Point mutations in a nanobody designed against gamma-glutamylcyclotransferase

The target is gamma-glutamylcyclotransferase from an unclassified member of the Zobellviridae, possibly a single domain of the protein.

Target sequence: MHKLIAVYGSLREGLHNHCVLNGAEKVGNTIIKGWDMFSLGGFPYVLKGEGDVVIEVYKVDNSDTLEDLDCLEGYPTFYDRVDDLDTEFGKASMYFMHNHYTVGNPAVESGDWFDYTTNGGR

Starting nanobody, numbered sequentially along the chain: QVQLQESGGGLVQAGGSLRLSCAASGTFSSIYAMGWYRQAPGKEREFVATINSVRYTLYADSVKGRFTISRDNAKNTVYLQMNSLKPEDTAVYYCAVGRGFLSPRARYYDYWGQGTQVTVSS

Structure prediction before any mutation:
């Protein structure tokens, strides 16, 4: 049995926490609607909104890896998680934050954290 | 490549206070949380408190209300204010830093100090 995990930040391919996915199969890249991305400096978060977010989706079939992701993300204390995110690849889990944690943080208007970190903060 | 130096330990009477400091130096990438663990003789190392770069905190139940963790991001330094100390708080206190966003689990702390002794006399 497996879960689809949608990632948009430090877990993305080429970024520093990607290894926590423990070699999970990448299913694809896509864009999800209805979420806004913001920066906390070295990492991002998303919350429900009206924007687009660039995600990568991974198939995780190892319960230890799923537990590792929750621990990495500080779930449920720091990040929360949705487990029924609709994607073109199926329903996925994604870590997010509630609005009250986010007042005053810069928006990542493109919704693309990889581009934001490589292209100087747009 | 990260070096941690704890200070502030010592001998104190029950009901007293101590303030621990831990300065981190070296090459920092992907360090999001700084925290404290402790180990009494003959016991397992246990989580005390952690704070992330945006100052969310997590405390062990045994220290809530008595201990306060804080950090100075400009100095890469974490502090533990310990009030209302009890003999059961006697332990070696270890500073730890790592890639977890807010986790009590030791495996998400990649770098550890040598520890500082706290002794609380009755």
């Amino acid at each position: 049995m497996h879960k689809l995990i949608a990632v948009y930040g430090s877990l993305r391919e080429g970024l520093h926490n990607h290894c926590v996915l423990n070699g999970a199969e990448k299913v694809g890249n896509t864009i999800i609607k209805g979420w806004d991305m913001f920066s906390l400096g070295g990492f991002p978060y998303v919350l429900k909104g009206e924007g687009d977010v660039v995600i990568e989706v991974y198939k995780v079939d190892n319960s230890d890896t799923l537990e590792d992701l929750d621990c990495l993300e500080g779930y449920p204390t720091f990040y929360d998680r949705v487990d029924d995110l609709d994607t073109e690849f199926g329903k996925a889990s994604m870590y997010f934050m509630h609005n009250h944690y986010t007042v005053g943080n810069p928006a990542v208007e493109s919704g693309d954290w990889f581009d934001y970190t490589t292209n100087g903060g747009r | 490549q990260v070096q941690l130096q704890e200070s502030g330990g010592g001998l104190v009477q029950a009901g007293g206070s101590l303030r621990l400091s831990c300065a981190a130096s070296g090459t920092f990438s992907s360090i999001y949380a700084m925290g404290w663990y402790r180990q009494a003789p003959g016991k397992e190392r246990e989580f005390v408190a952690t704070i992330n770069s945006v100052r969310y905190t997590l405390y062990a139940d045994s220290v809530k209300g008595r201990f306060t963790i804080s950090r100075d991001n400009a100095k890469n330094t974490v502090y533990l204010q310990m009030n209302s100390l009890k003999p059961e708080d006697t332990a070696v206190y270890y500073c730890a830093v790592g890639r977890g966003f807010l986790s009590p689990r030791a495996r998400y702390y990649d770098y550890w100090g040598q520890g500082t002794q706290v002794t609380v006399s009755s």

All structures and outcomes here are computational predictions of the binding interface, not measurements.

Step 1. S103W replaces a CDR3 serine that only grazes target Cys71. With this mutation, predicted binding weakens, and the starting design remains the parent. The variant has no reliable pose, so its contacts are unknown. The bulky indole may not fit beside the target helix bearing Cys71.

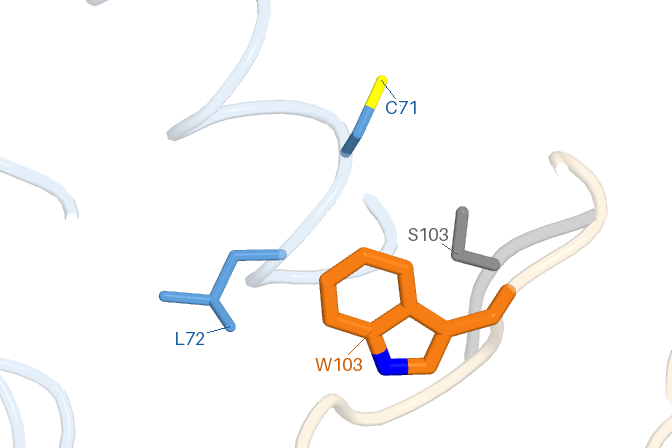
S103W laid onto the parent's pose near target Cys71 and Leu72, with the old side chain in gray, the new one in orange and target residues in blue. Each close-up shows one of several predicted models, with close polar atoms joined by dashes; only those that persist from model to model count as bonds in the text.

Step 2. Y56E changes a CDR2 tyrosine that rests against target Phe78 and Tyr101. The prediction for this variant is an impaired binder, and the mutation is dropped. No dependable pose emerges. Glutamate probably makes a poor partner for these aromatic loop residues, offering a charge in place of a flat ring.

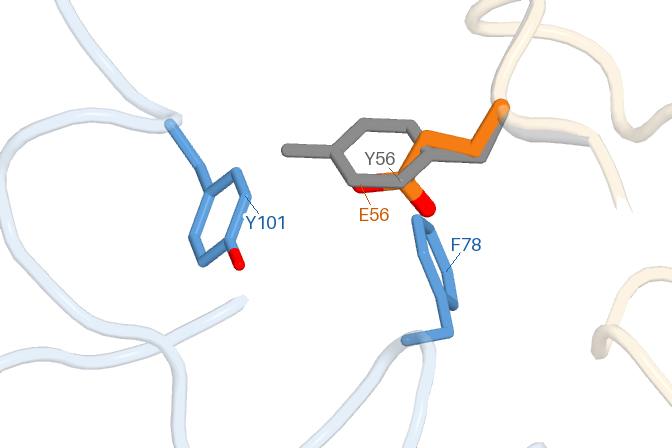
Y56E laid onto the parent's pose, with target Phe78 and Tyr101.

Step 3. Y32K alters a CDR1 tyrosine that hydrogen-bonds to target His16 and packs against His16 and Phe43. The Y32K binder is a weaker predicted hit than the parent and is set aside. Its placement on the target is uncertain. A flexible, charged lysine is unlikely to reproduce the combination of ring packing and hydrogen bonding that tyrosine supplies.

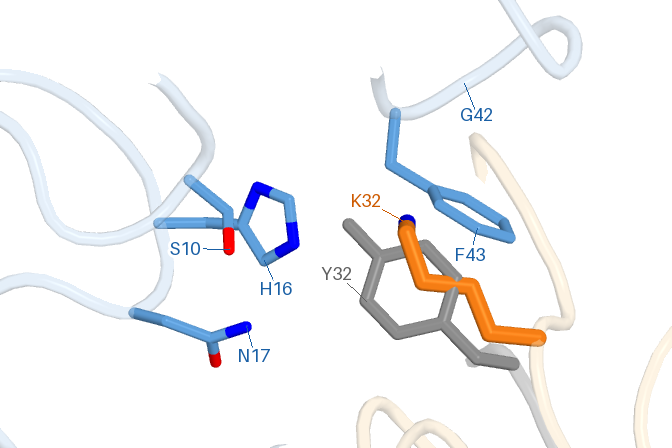
Y32K among target Ser10, His16, Asn17, Gly42 and Phe43.

Step 4. S103T returns to the CDR3 serine at the edge of target Cys71. In this variant, the modelled association with the target is stronger than in the parent, and it becomes the new parent. Thr103 packs against Cys71. One extra methyl group seems enough to close a small gap, where tryptophan was probably too large.

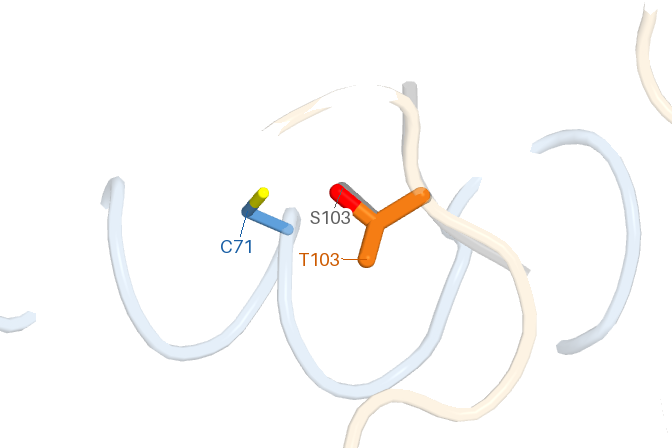
S103T beside target Cys71.

Step 5. Y56F removes the hydroxyl from the CDR2 ring lying against target Phe78 and Tyr101. With this mutation, predicted binding holds roughly steady, and the parent keeps its tyrosine. Phe56 retains both packing partners. Taken with the glutamate result, this suggests that the ring matters and the hydroxyl adds little.

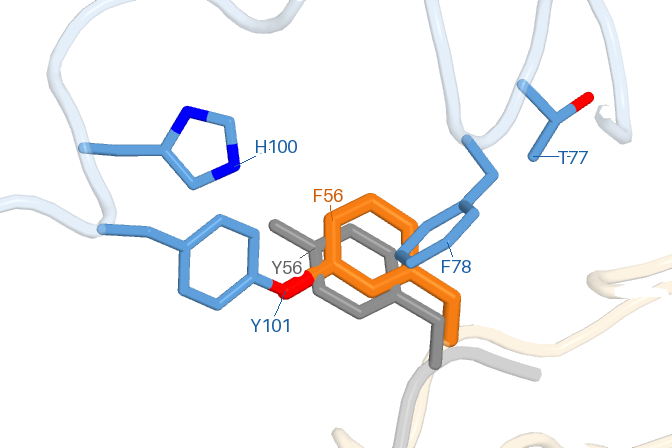
Y56F with target Thr77, Phe78, His100 and Tyr101.

Step 6. S30N changes a CDR1 serine in contact with target His16. The variant is predicted to be an improved binder and takes over as parent. Asn30 keeps the packing and adds a hydrogen bond to His16, while binder Tyr32 loses both its hydrogen bond and its packing with that histidine. The longer amide side chain may reach the imidazole more favorably, although an exchange of partners does not fully explain the gain.

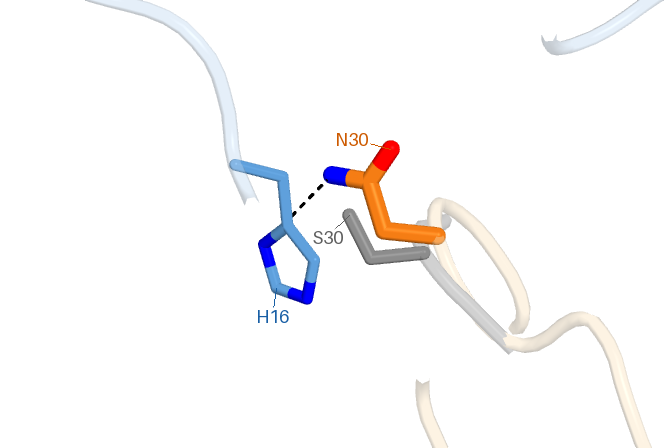
S30N next to target His16.

Step 7. G100Y and F101I are made together in CDR3. Gly100 only brushes target Leu72, whereas Phe101 packs against target Phe43, Glu73, Phe78 and Tyr79 and shares a backbone-to-backbone hydrogen bond with Leu72. The double mutant is a far weaker predicted hit than the parent, and neither mutation is kept. It cannot be placed with confidence. Crowding at position 100 or loss of the ring at 101 could be responsible, and this step cannot separate them.

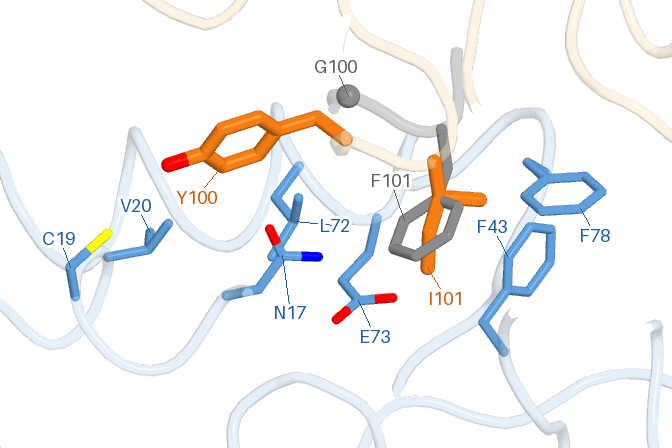
G100Y and F101I among target Asn17, Cys19, Val20, Phe43, Leu72, Glu73 and Phe78.

Step 8. V54T modifies a CDR2 valine that in the current parent lies against target Leu40 and Phe78. In this variant, the computed interaction is much weaker than in the parent, so valine stays. No reliable pose is found. Threonine is nearly the same shape as valine, which points to the cost of putting a hydroxyl against a nonpolar patch.

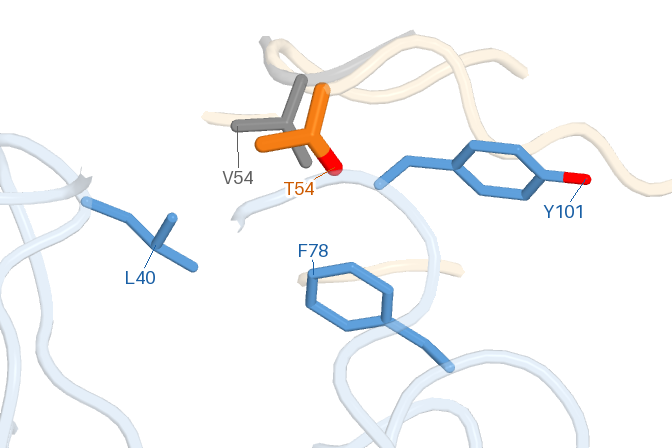
V54T with target Leu40, Phe78 and Tyr101.

Step 9. S53R lengthens a CDR2 serine that makes only marginal contact with target Phe43. With this mutation, predicted binding weakens sharply, and the parent is unchanged. Arg53 hydrogen-bonds to the backbone of target Gly41 and binder Tyr32 gains a hydrogen bond to the backbone of target Gly42, but binder Val54 loses its packing on target Leu40. Accommodating the long, charged side chain may disturb nonpolar packing that is worth more than the new bonds.

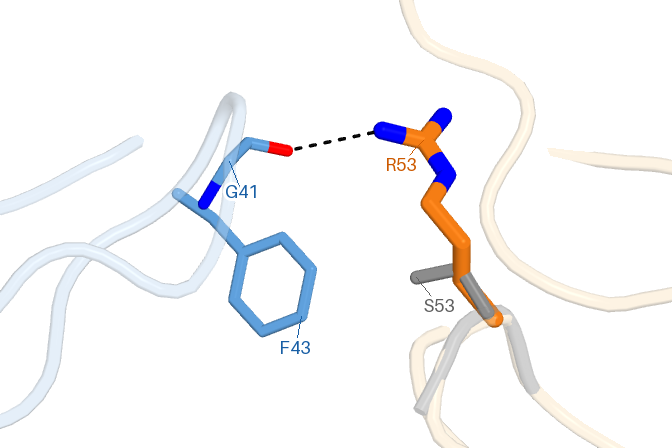
S53R near target Gly41 and Phe43.

Step 10. N52F replaces a CDR2 asparagine that sits against target Phe78. The prediction is a severely impaired binder, and the mutation is discarded. The variant's pose is unresolved. An aromatic neighbor might seem to suit Phe78, but binder residues 54, 56, 101 and 102 already surround it and may leave no room for another ring.

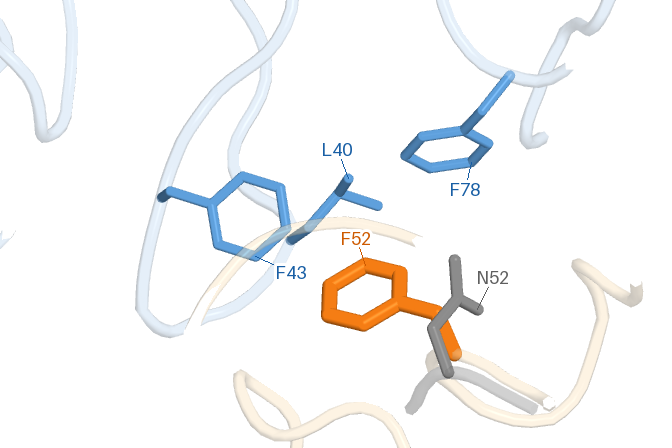
N52F with target Leu40, Phe43 and Phe78.

Step 11. F101I is now made alone, replacing the CDR3 ring that contacts target Phe43, Glu73, Phe78 and Tyr79 and whose backbone bonds to Leu72. This binder is a much weaker predicted hit than the parent, so Phe101 is retained. Again there is no trustworthy pose. The shorter, branched isoleucine probably cannot fill this largely aromatic site, despite being hydrophobic. F101I alone is enough to account for the loss in step 7, leaving the effect of G100Y unknown.

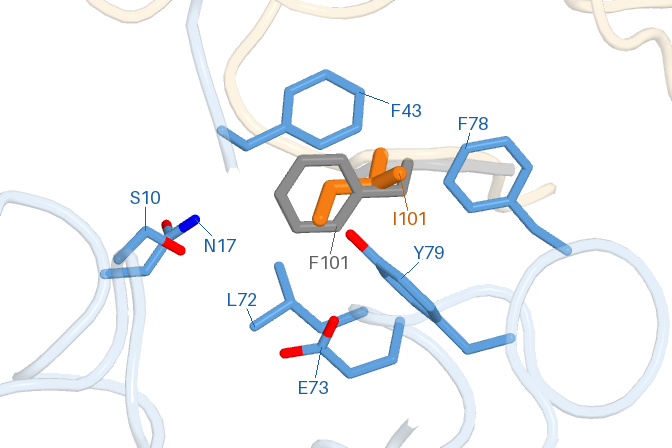
F101I among target Ser10, Asn17, Phe43, Leu72, Glu73, Phe78 and Tyr79.

Step 12. L102Y changes a CDR3 leucine that packs against target Thr77 and Phe78. In this variant, the modelled association is far weaker than in the parent, which keeps its leucine. The variant does not settle into a credible pose. Tyrosine may be too long and rigid to lie against this target loop.

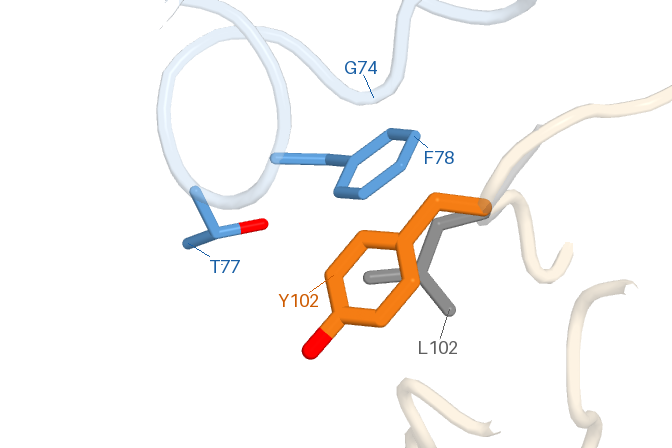
L102Y with target Gly74, Thr77 and Phe78.

Step 13. S53K revisits the CDR2 serine that skims target Phe43. With this mutation, predicted binding falls steeply, and Ser53 stays. No dependable contacts can be assigned. Lysine and arginine both fare badly here, suggesting that the position tolerates length or positive charge poorly, though the two cannot be told apart.

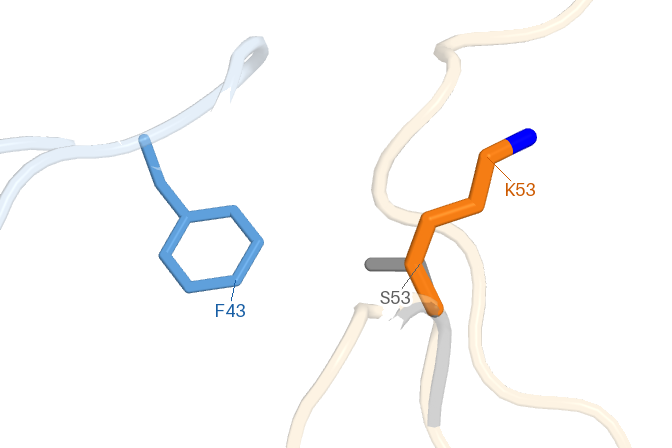
S53K laid onto the parent's pose beside target Phe43.

Step 14. Y56F is combined with R107K. Tyr56 in CDR2 packs against target Phe78 and Tyr101, and Arg107 in CDR3 forms a salt bridge with target Asp68. The variant is predicted to be an improved binder, and both mutations are carried forward. Phe56 keeps the packing, Lys107 keeps the salt bridge, and binder Tyr32 regains its hydrogen bond and packing with target His16. The restored contact may contribute, but its link to either mutation is unclear. Y56F was about neutral in an earlier parent, yet R107K is never tested alone, so the gain belongs to the pair.

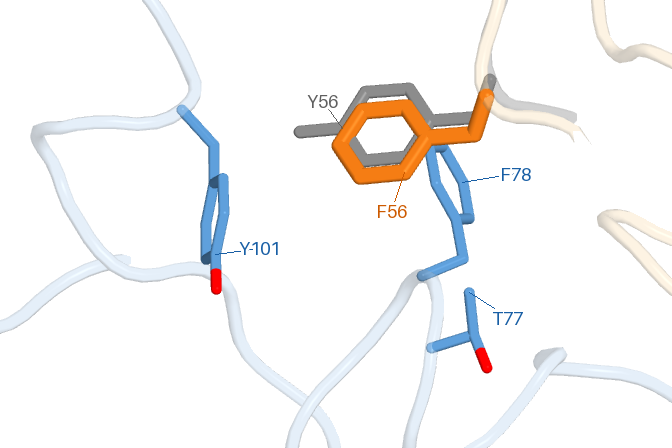
Y56F, one of the two mutations in this step, with target Thr77, Phe78 and Tyr101.

Step 15. R55G removes a CDR2 side chain that has no persistent contact with the target. The R55G binder is a predicted hit comparable to the parent, and the mutation is not adopted. Gly55 likewise makes no lasting contact, consistent with a position that contributes little to the interface.

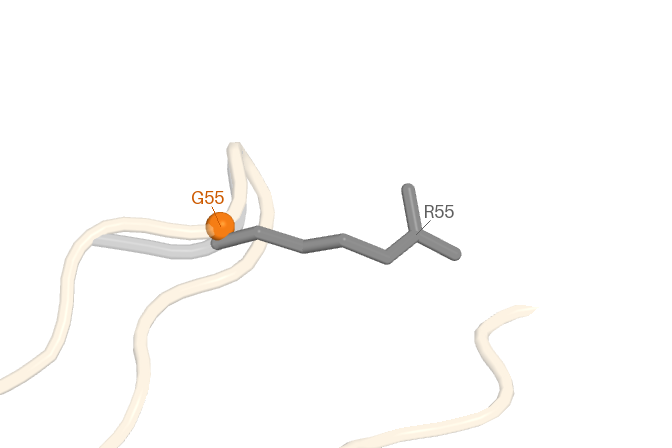
R55G, with no target residue close enough to be drawn.

Step 16. Y108F removes the hydroxyl from a CDR3 tyrosine that hydrogen-bonds to the backbone of target Asp68 and packs against Cys71 and Leu72. In this variant, the computed interaction is stronger than in the parent, and the mutation is kept. The hydrogen bond disappears, but Phe108 adds packing against target Val20 and Asp68 while retaining Cys71 and Leu72. Without the hydroxyl, the ring can probably settle closer into this mostly nonpolar helical surface.

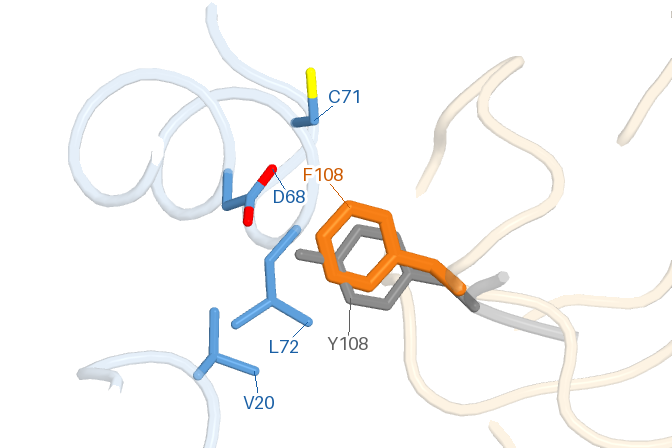
Y108F with target Val20, Asp68, Cys71 and Leu72.

The best design overall carries S30N, Y56F, S103T, R107K and Y108F. It is predicted to bind far better than the starting nanobody, although confidence in its modelled interface is only moderate.

Final sequence: QVQLQESGGGLVQAGGSLRLSCAASGTFSNIYAMGWYRQAPGKEREFVATINSVRFTLYADSVKGRFTISRDNAKNTVYLQMNSLKPEDTAVYYCAVGRGFLTPRAKFYDYWGQGTQVTVSS

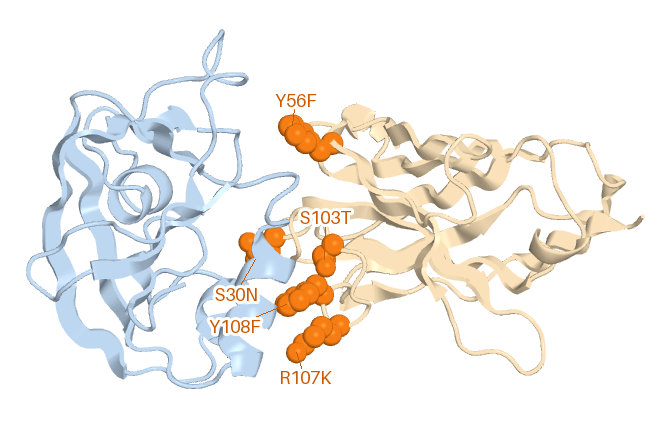
The whole final complex, with the target in pale blue, the binder in pale orange and the side chains that differ from the start as orange spheres.

The predictions favor a binder that fits closely around the target's aromatic patch, centered on Phe78 and extending to Phe43, Tyr79 and Tyr101. On the binder, this means phenylalanine at 101, either phenylalanine or tyrosine at 56, nonpolar Val54 and Leu102, and compact Asn52 and Ser53. At target His16, they favor Asn30 and Tyr32, which both hydrogen-bond and pack in the final model.

Along the target helix bearing Asp68, Cys71 and Leu72, the predictions favor phenylalanine at binder position 108 and a small threonine at 103, though the threonine's contact with Cys71 is not evident in the final model. Binder Arg105 and Lys107 pair with the negative charge of target Asp68, and binder Arg99 packs against target Asn17 and Leu72, but positions 99 and 105 are untested. Position 55 appears to matter little.

The predictions disfavor putting large rings at binder positions 52, 102 or 103, long basic side chains at 53, a hydroxyl at 54, isoleucine at 101, and charged residues in place of the rings at 32 and 56. Overall, they favor small refinements that preserve close packing, even at the cost of a hydrogen bond.